Designing a minibinder against dihydrofolate reductase

The target is dihydrofolate reductase from Pseudomonadota, an enzyme of folate metabolism. Its site combines hydrophobic side chains with numerous arginines, spread mostly over helices and loops.

Target sequence: MSSAPELVVIAAVDRNGGIGMANRLPWRLRKDLQRFRAVTMGHAIIMGRKTWDSVGRALPGRRSIVISRDRSRQLEGAELVSSLDEALADAGERAFVIGGAQIYALALPAARRLLLTEVAVTLPCDTHFPPWPREQFEEVAREHVEADEYNDYPFDFVEYRRITPV

The starting design is a helical binder of 75 residues: DEDEEEEDLLLIFLMQNGPEVEEYLKENLSPEAFEEFKAFLRGEPLSKEVFRYIRENLEAFLDGGSRAEFFRRYR

Structure prediction before any mutation:
């Protein structure tokens, strides 16, 4: 099969592509946390420094790779790299880009799949998922989840796959 | 293991929600439980008792505040 990793972008977005407000998610979606864990377990996760700094610790069972040009400090539990190419060089079979907005924008041109949680709400987000060329992808799966006591809004788990030229 | 899953979900939640949750926990946990939480962020395991307190306080934080109240507080 391919020697390069399958690059997957994973994000939760509101109706306008919002991904955050004041450096945090504006919702509680337990089923989305469970899906994130299930799909990323055993794989590389690629993030920006701000995302890493939110918890400062590696997620168990995942190989944490942080893209930053500031290499002045070691990150205990993470591999610090300066580019997406460097992050992918030995990332294994599959790698997940988990944010933030700048890292999503960096990864989108190379992404083969998007796993988007499309939340059925519009909120006053100040951070957005980058514009992406929807015509270059096809929707291949959609699963609806209703709101409940652990999930603030209804949402869909949606998978988009890059269209391979014939 | 359910305990390992719950700790992982907590870490994922914290990664997505930044330091404001940490401030909430500092104000609502005992000093001893908060110090164990801080050690957990450094890689130490959590005791079952402290994990339960953290989980209950996060659920109370999210359930006790409306989404509008949460956003007003952190604007």
């Amino acid at each position: 099969m391919s020697s390069a990793p399958e690059l997957v972008v994973i994000a939760a977005v509101d109706r306008n592509g919002g991904i955050g407000m004041a450096n945090r998610l504006p919702w509680r979606l337990r089923k989305d946390l469970q899906r994130f864990r299930a799909v990323t377990m055993g794989h590389a996760i690629i993030m920006g420094r701000k995302t890493w700094d939110s918890v400062g610790r590696a997620l168990p069972g995942r190989r944490s790779i942080v893209i930053s040009r500031d290499r002045s400090r070691q990150l205990e539990g993470a591999e610090l790299v300066s580019s997406l190419d460097e992050a992918l060089a030995d990332a294994g079979e599959r790698a997940f880009v988990i944010g933030g907005a700048q890292i999503y924008a960096l990864a989108l041109p190379a992404a083969r799949r998007l796993l988007l949680t499309e939340v059925a709400v519009t909120l006053p987000c100040d951070t957005h998922f980058p514009p992406w060329p929807r015509e270059q992808f096809e929707e291949v799966a959609r699963e609806h989840v209703e709101a409940d006591e652990y999930n603030d809004y209804p949402f869909d788990f949606v998978e988009y796959r890059r269209i391979t030229p014939v | 293991d359910e305990d390992e899953e719950e700790e992982d979900l907590l870490l994922i939640f914290l990664m997505q929600n930044g330091p404001e949750v940490e401030e909430y926990l500092k104000e609502n946990l005992s000093p001893e439980a908060f110090e164990e939480f801080k050690a957990f962020l450094r890689g130490e395991p959590l005791s079952k008792e402290v994990f339960r307190y953290i989980r209950e306080n996060l659920e109370a934080f999210l359930d006790g505040g409306s989404r509008a109240e949460f956003f007003r507080r952190y604007r």

None of these binders has been made or assayed, and all structures and outcomes are computed. Each step makes one or more swaps in the reference, the best design so far. Swaps always name binder residues.

Would Ile12Met/Arg67Leu make the binder hold the target more firmly? No, the predicted hold is far weaker. Ile12, in helix 1, lies against target Leu33, Phe36, Arg37 and Leu59, while Arg67, in helix 4, forms a salt bridge with target Asp152. The variant has no reliable bound structure, and either swap could be responsible.

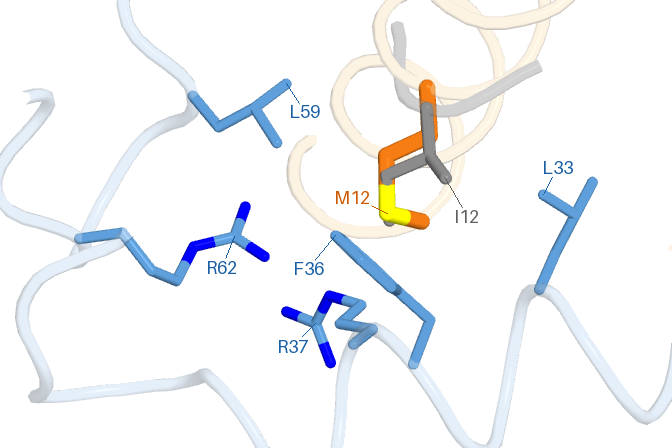
Ile12Met near target Leu33, Phe36, Arg37 and Leu59, with the old side chain gray, the new one orange and target residues blue. These views use one predicted model apiece and draw its polar contacts as dashes; the text follows the consensus of the predictions, so the two can differ.

How should Leu62Met/Phe71Leu rank against the reference? Above it in predicted binding, so both helix 4 swaps are kept. Leu62 touches target Arg28, and the longer, flexible methionine also reaches Trp27. Leu71 gives up the contacts Phe71 made with target Met21, Pro26 and Leu123, though binder Phe70 now meets Met21. Methionine may fit this loop better, but neither swap is tried alone.

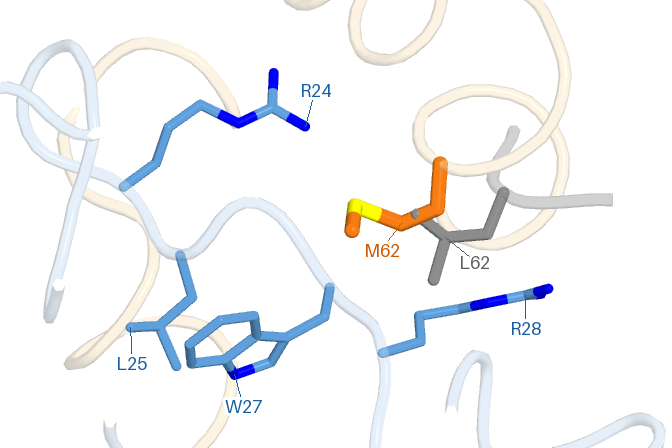
Leu62Met beside target Arg24, Leu25, Trp27 and Arg28.

Does Asp8Glu/Leu9Val disrupt association? Yes, severely, according to the prediction. In helix 1, Asp8 forms salt bridges with target Arg37 and Arg62, and Leu9 rests on target Leu33, Gln34 and Arg37. No dependable placement emerges for the variant. A longer acid might misalign the bridges, or valine might be too short and less comfortable in a helix.

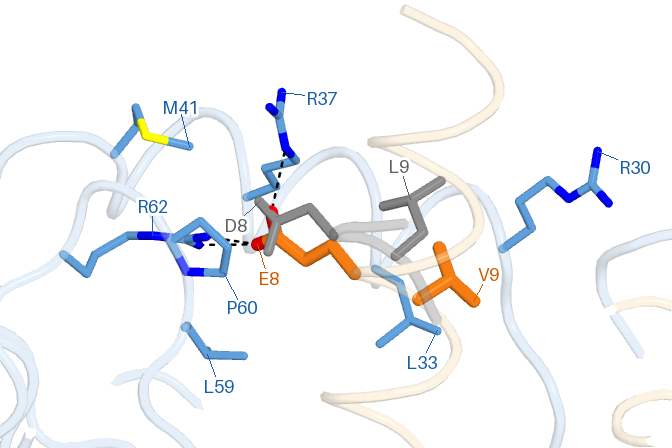
Asp8Glu/Leu9Val near target Leu33, Arg37 and Arg62.

With Glu5Asp, would the binder grip more tightly? No, it is expected to grip less tightly. Near the start of helix 1, Glu5 leans on target Arg37, and aspartate keeps that contact and adds a salt bridge. Elsewhere, binder Glu20 loses its bridge to target Arg24. The local contacts do not explain the decline.

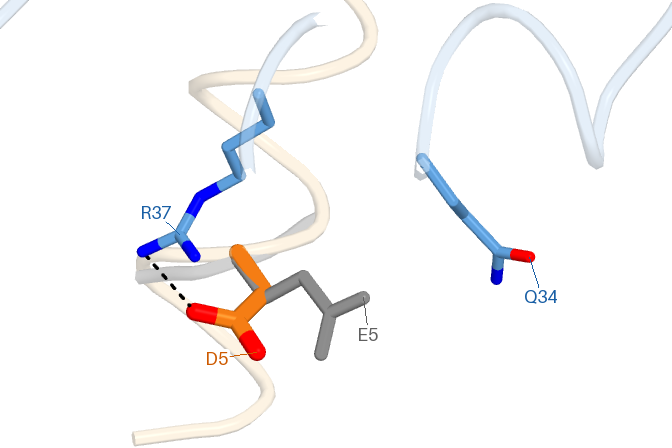
Glu5Asp beside target Gln34 and Arg37.

Where does Leu9Asp/Ile12Val stand relative to the reference? Far below it in predicted binding. Both original side chains cover target Leu33 from helix 1, and the variant cannot be placed with confidence. Putting a charge by this hydrophobic patch while trimming its cover plausibly weakens the interface, though each swap's share is unknown.

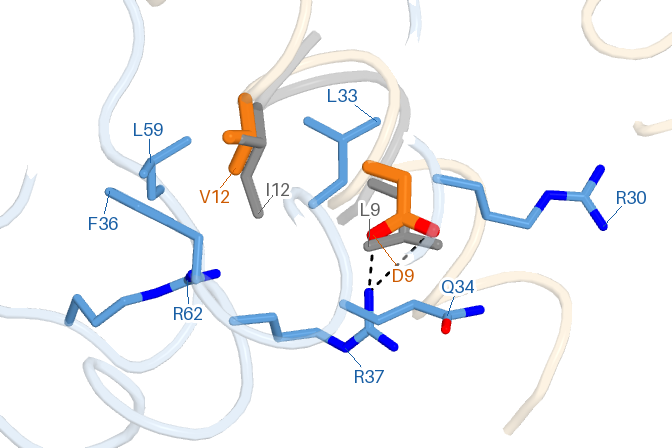
Leu9Asp/Ile12Val near target Leu33, Gln34, Phe36, Arg37 and Leu59.

Does Glu22Lys interfere with association? No, it is predicted to promote it, and this design becomes the reference. Glu22, in helix 2, has no lasting target contact, whereas lysine hydrogen-bonds to the backbone of target Asp53. Binder Met15 also gains contact with target Met47, although Glu20 loses its bridge to target Arg24. Lysine probably helps by offering a long-reaching hydrogen-bond donor and removing a negative charge near an aspartate.

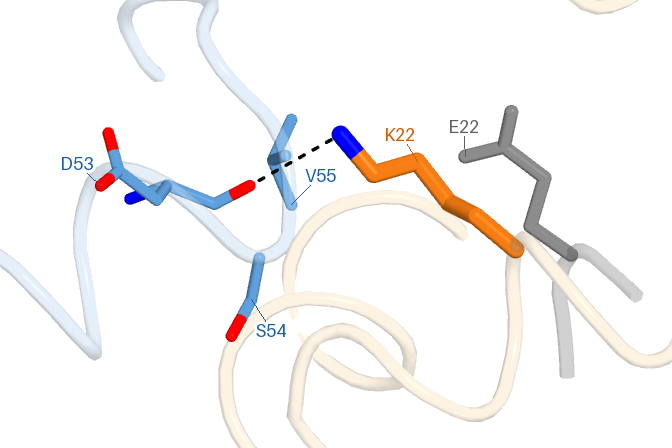
Glu22Lys beside target Asp53, Ser54 and Val55.

Would Ile12Phe give a firmer hold? No, a far weaker one is predicted. Phenylalanine still touches target Leu33 and Phe36 but loses isoleucine's contacts with Arg37 and Leu59. Both side chains are hydrophobic, so shape is the likely problem, with a flat ring fitting poorly where a compact branch sat.

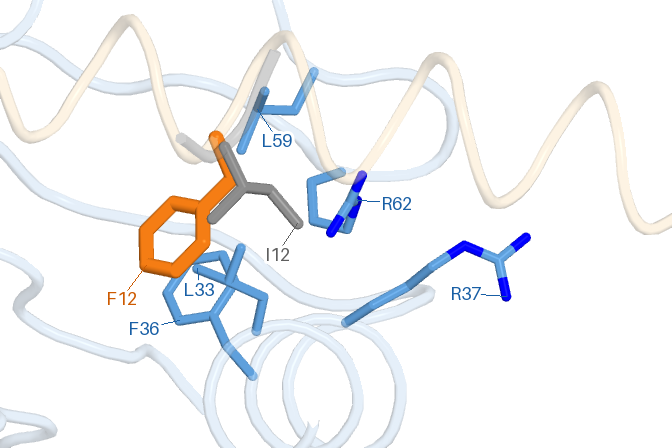
Ile12Phe among target Leu33, Phe36, Arg37 and Leu59.

How should Arg67Leu be ranked? Below the reference in computed binding. Arg67 bridges to target Asp152 but also sits near the like charge of target Arg28. Leucine removes both interactions and touches target Tyr153 instead. The salt bridge seems worth more than the new contact and the relief from repulsion, though packing also shifts elsewhere.

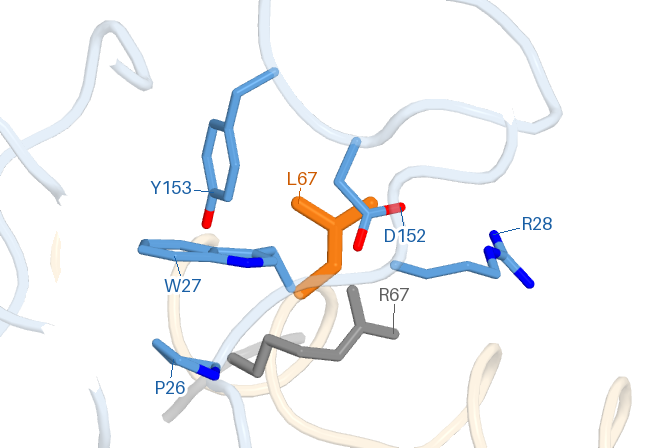
Arg67Leu near target Arg28, Asp152 and Tyr153.

Does Leu9Phe/Glu20Asp disturb association? Yes, the modelled association weakens. Phe9 keeps leucine's partners and adds target Arg30. In helix 2, Asp20 hydrogen-bonds to the backbone of target Asn23 and Arg24, where Glu20 bonded to Asn23. Meanwhile binder Gln16 loses its contact with target Leu25, and Asn17 its hydrogen bond to that residue's backbone. Those losses may outweigh the gains, but cannot be assigned to either swap.

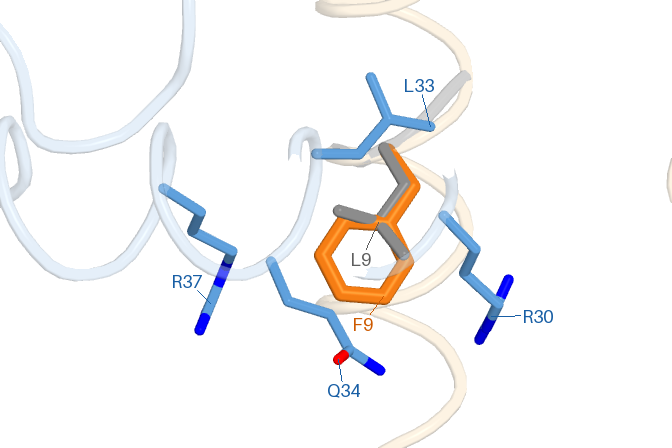
Leu9Phe beside target Arg30, Leu33, Gln34 and Arg37.

Would Ile12Met by itself hold the target more firmly? No, far less firmly in the prediction. Methionine touches the same target residues as isoleucine, though binder Leu9, Met15 and Asn17 lose some packing. Touching the same partners need not mean fitting as well, and isoleucine's stiffer, branched shape may seat helix 1 better. This swap could therefore account for the earlier Ile12Met/Arg67Leu result.

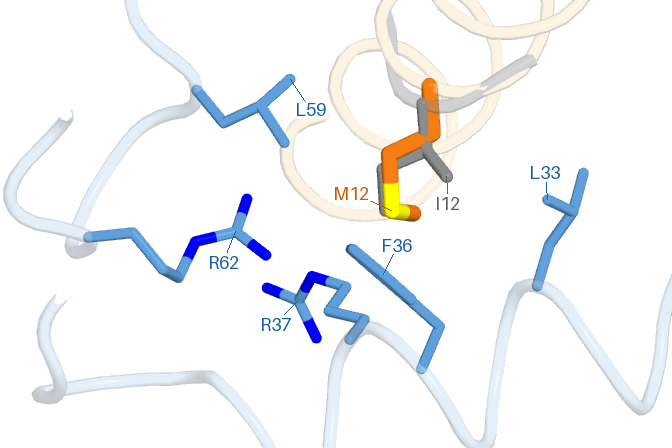
Ile12Met among target Leu33, Phe36, Arg37 and Leu59.

Where does Asn17Gln/Val21Gly rank? Above the reference in predicted binding, and both swaps carry forward. At the end of helix 1, Asn17 touches target Leu25 and hydrogen-bonds to its backbone. The longer glutamine keeps that bond, adds one to the backbone of Asn23, and lies against Arg24 instead. Binder position 21, in helix 2, has no persistent target contact before or after. Glutamine's reach is a plausible explanation, but glycine could contribute indirectly.

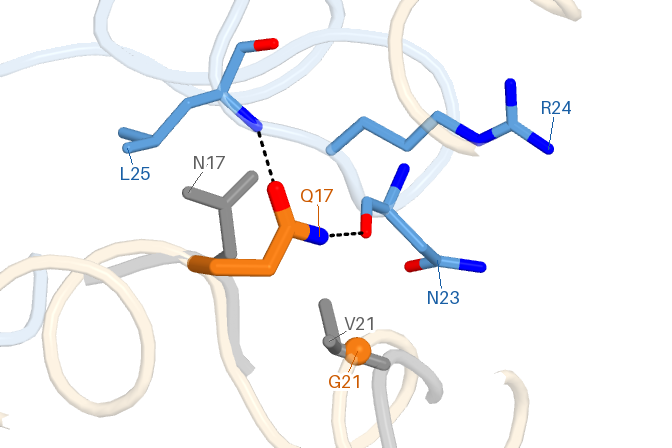
Asn17Gln/Val21Gly near target Asn23, Arg24 and Leu25.

Does Phe61Met/Phe70Ile disrupt association? No, predicted association is essentially unaffected, and the reference stays. In helix 4, Met61 keeps the backbone hydrogen bond to target Arg24 but loses the ring's packing against it. Neither Phe70 nor Ile70 makes steady contact, which may explain the tolerance there.

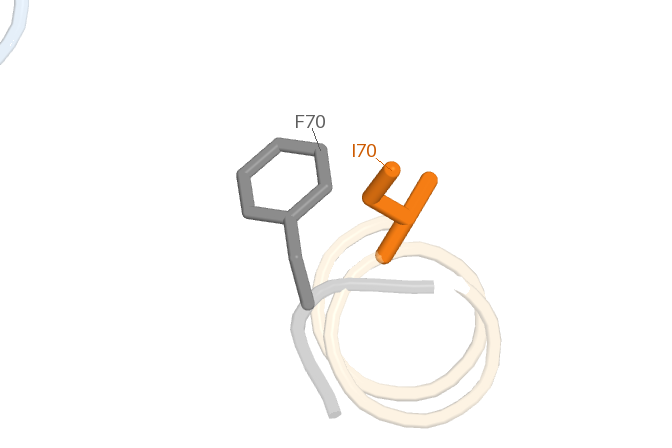
Phe70Ile, with the old binder laid onto the new pose and no target residue near enough to draw.

Would Glu59Asp/Arg72Lys tighten the hold? No, it is expected to be about as firm as before, so neither helix 4 swap is kept. Asp59 preserves the salt bridge to target Arg28 while losing glutamate's packing against it, and position 72 has no stable contact either way. Charge appears to matter more than length at position 59.

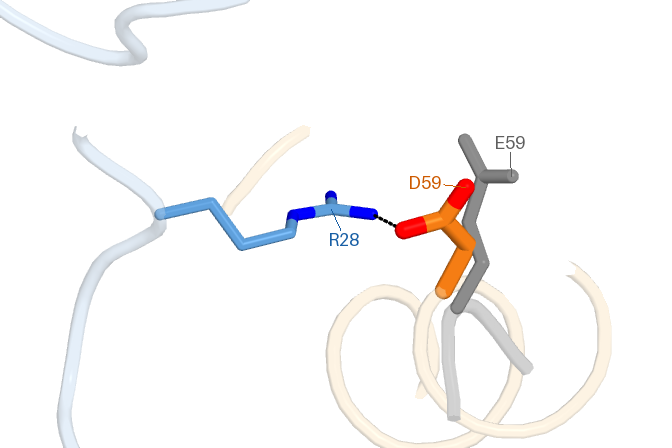
Glu59Asp beside target Arg28.

How should Phe61Met alone be ranked? Level with the reference in predicted binding, so it is not adopted. Again the backbone hydrogen bond to target Arg24 survives while the ring contact goes. That bond needs no particular side chain, and binder Glu20 now touches Arg24, perhaps compensating.

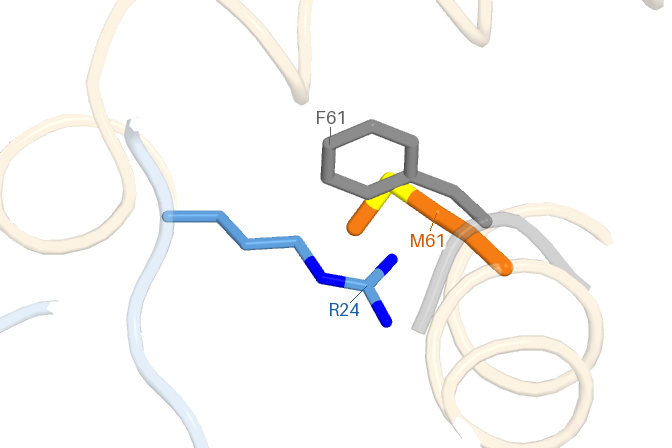
Phe61Met beside target Arg24.

Does Glu6Asp/Ile12His disrupt association? Yes, it is predicted to weaken. In helix 1, Asp6 retains glutamate's salt bridge to target Arg30. His12, like phenylalanine, touches target Leu33 and Phe36 but misses Arg37 and Leu59, and binder Phe13 loses contact with target Leu25 and Leu33. The polar ring is the likelier cause, although it is not tested alone.

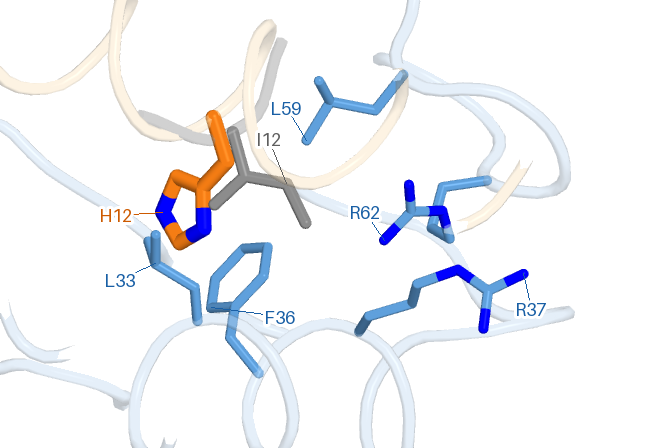
Ile12His among target Leu33, Phe36, Arg37 and Leu59.

The best design overall carries Asn17Gln/Val21Gly/Glu22Lys/Leu62Met/Phe71Leu. Its interface is confidently modelled, and it is predicted to bind far better than the start.

Final sequence: DEDEEEEDLLLIFLMQQGPEGKEYLKENLSPEAFEEFKAFLRGEPLSKEVFRYIRENLEAFMDGGSRAEFLRRYR

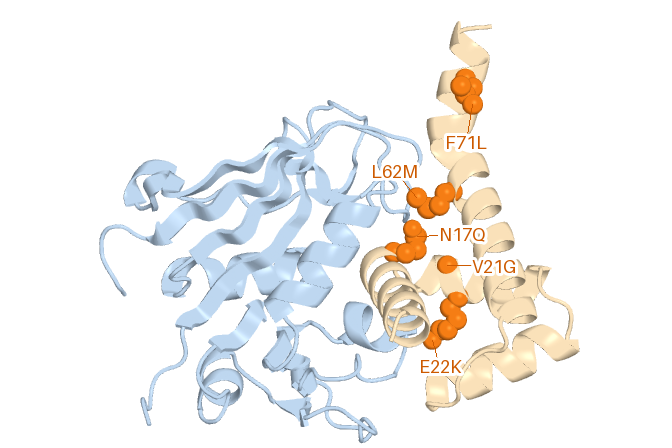
The final complex, with the target pale blue, the binder pale orange and side chains that differ from the start as orange spheres.

For this target, the predictions favor a hydrophobic face on helix 1, with binder Leu9, Leu11, Ile12, Phe13 and Met15 covering the surface around target Leu33, Phe36, Val55 and Leu59. Position 12 is best left as isoleucine, since even methionine or phenylalanine costs heavily. Leu9 is also worth keeping, though its replacements are tested only in pairs.

Around that core, the favored design sets acids against target arginines: Glu6 at Arg30, Asp8 at Arg37 and Arg62, and Glu59 and Asp63 at Arg28. Long hydrogen-bond donors, binder Gln17 and Lys22, reach the target backbone, binder Met62 rests on target Leu25 and Arg28, and binder Arg67 pairs with target Asp152. Binder positions 59, 61, 70 and 72 tolerate the conservative swaps tried. The predictions argue against shortening Glu5, trading Arg67 for leucine, or reshaping the hydrophobic core, even when a swap appears to add a contact.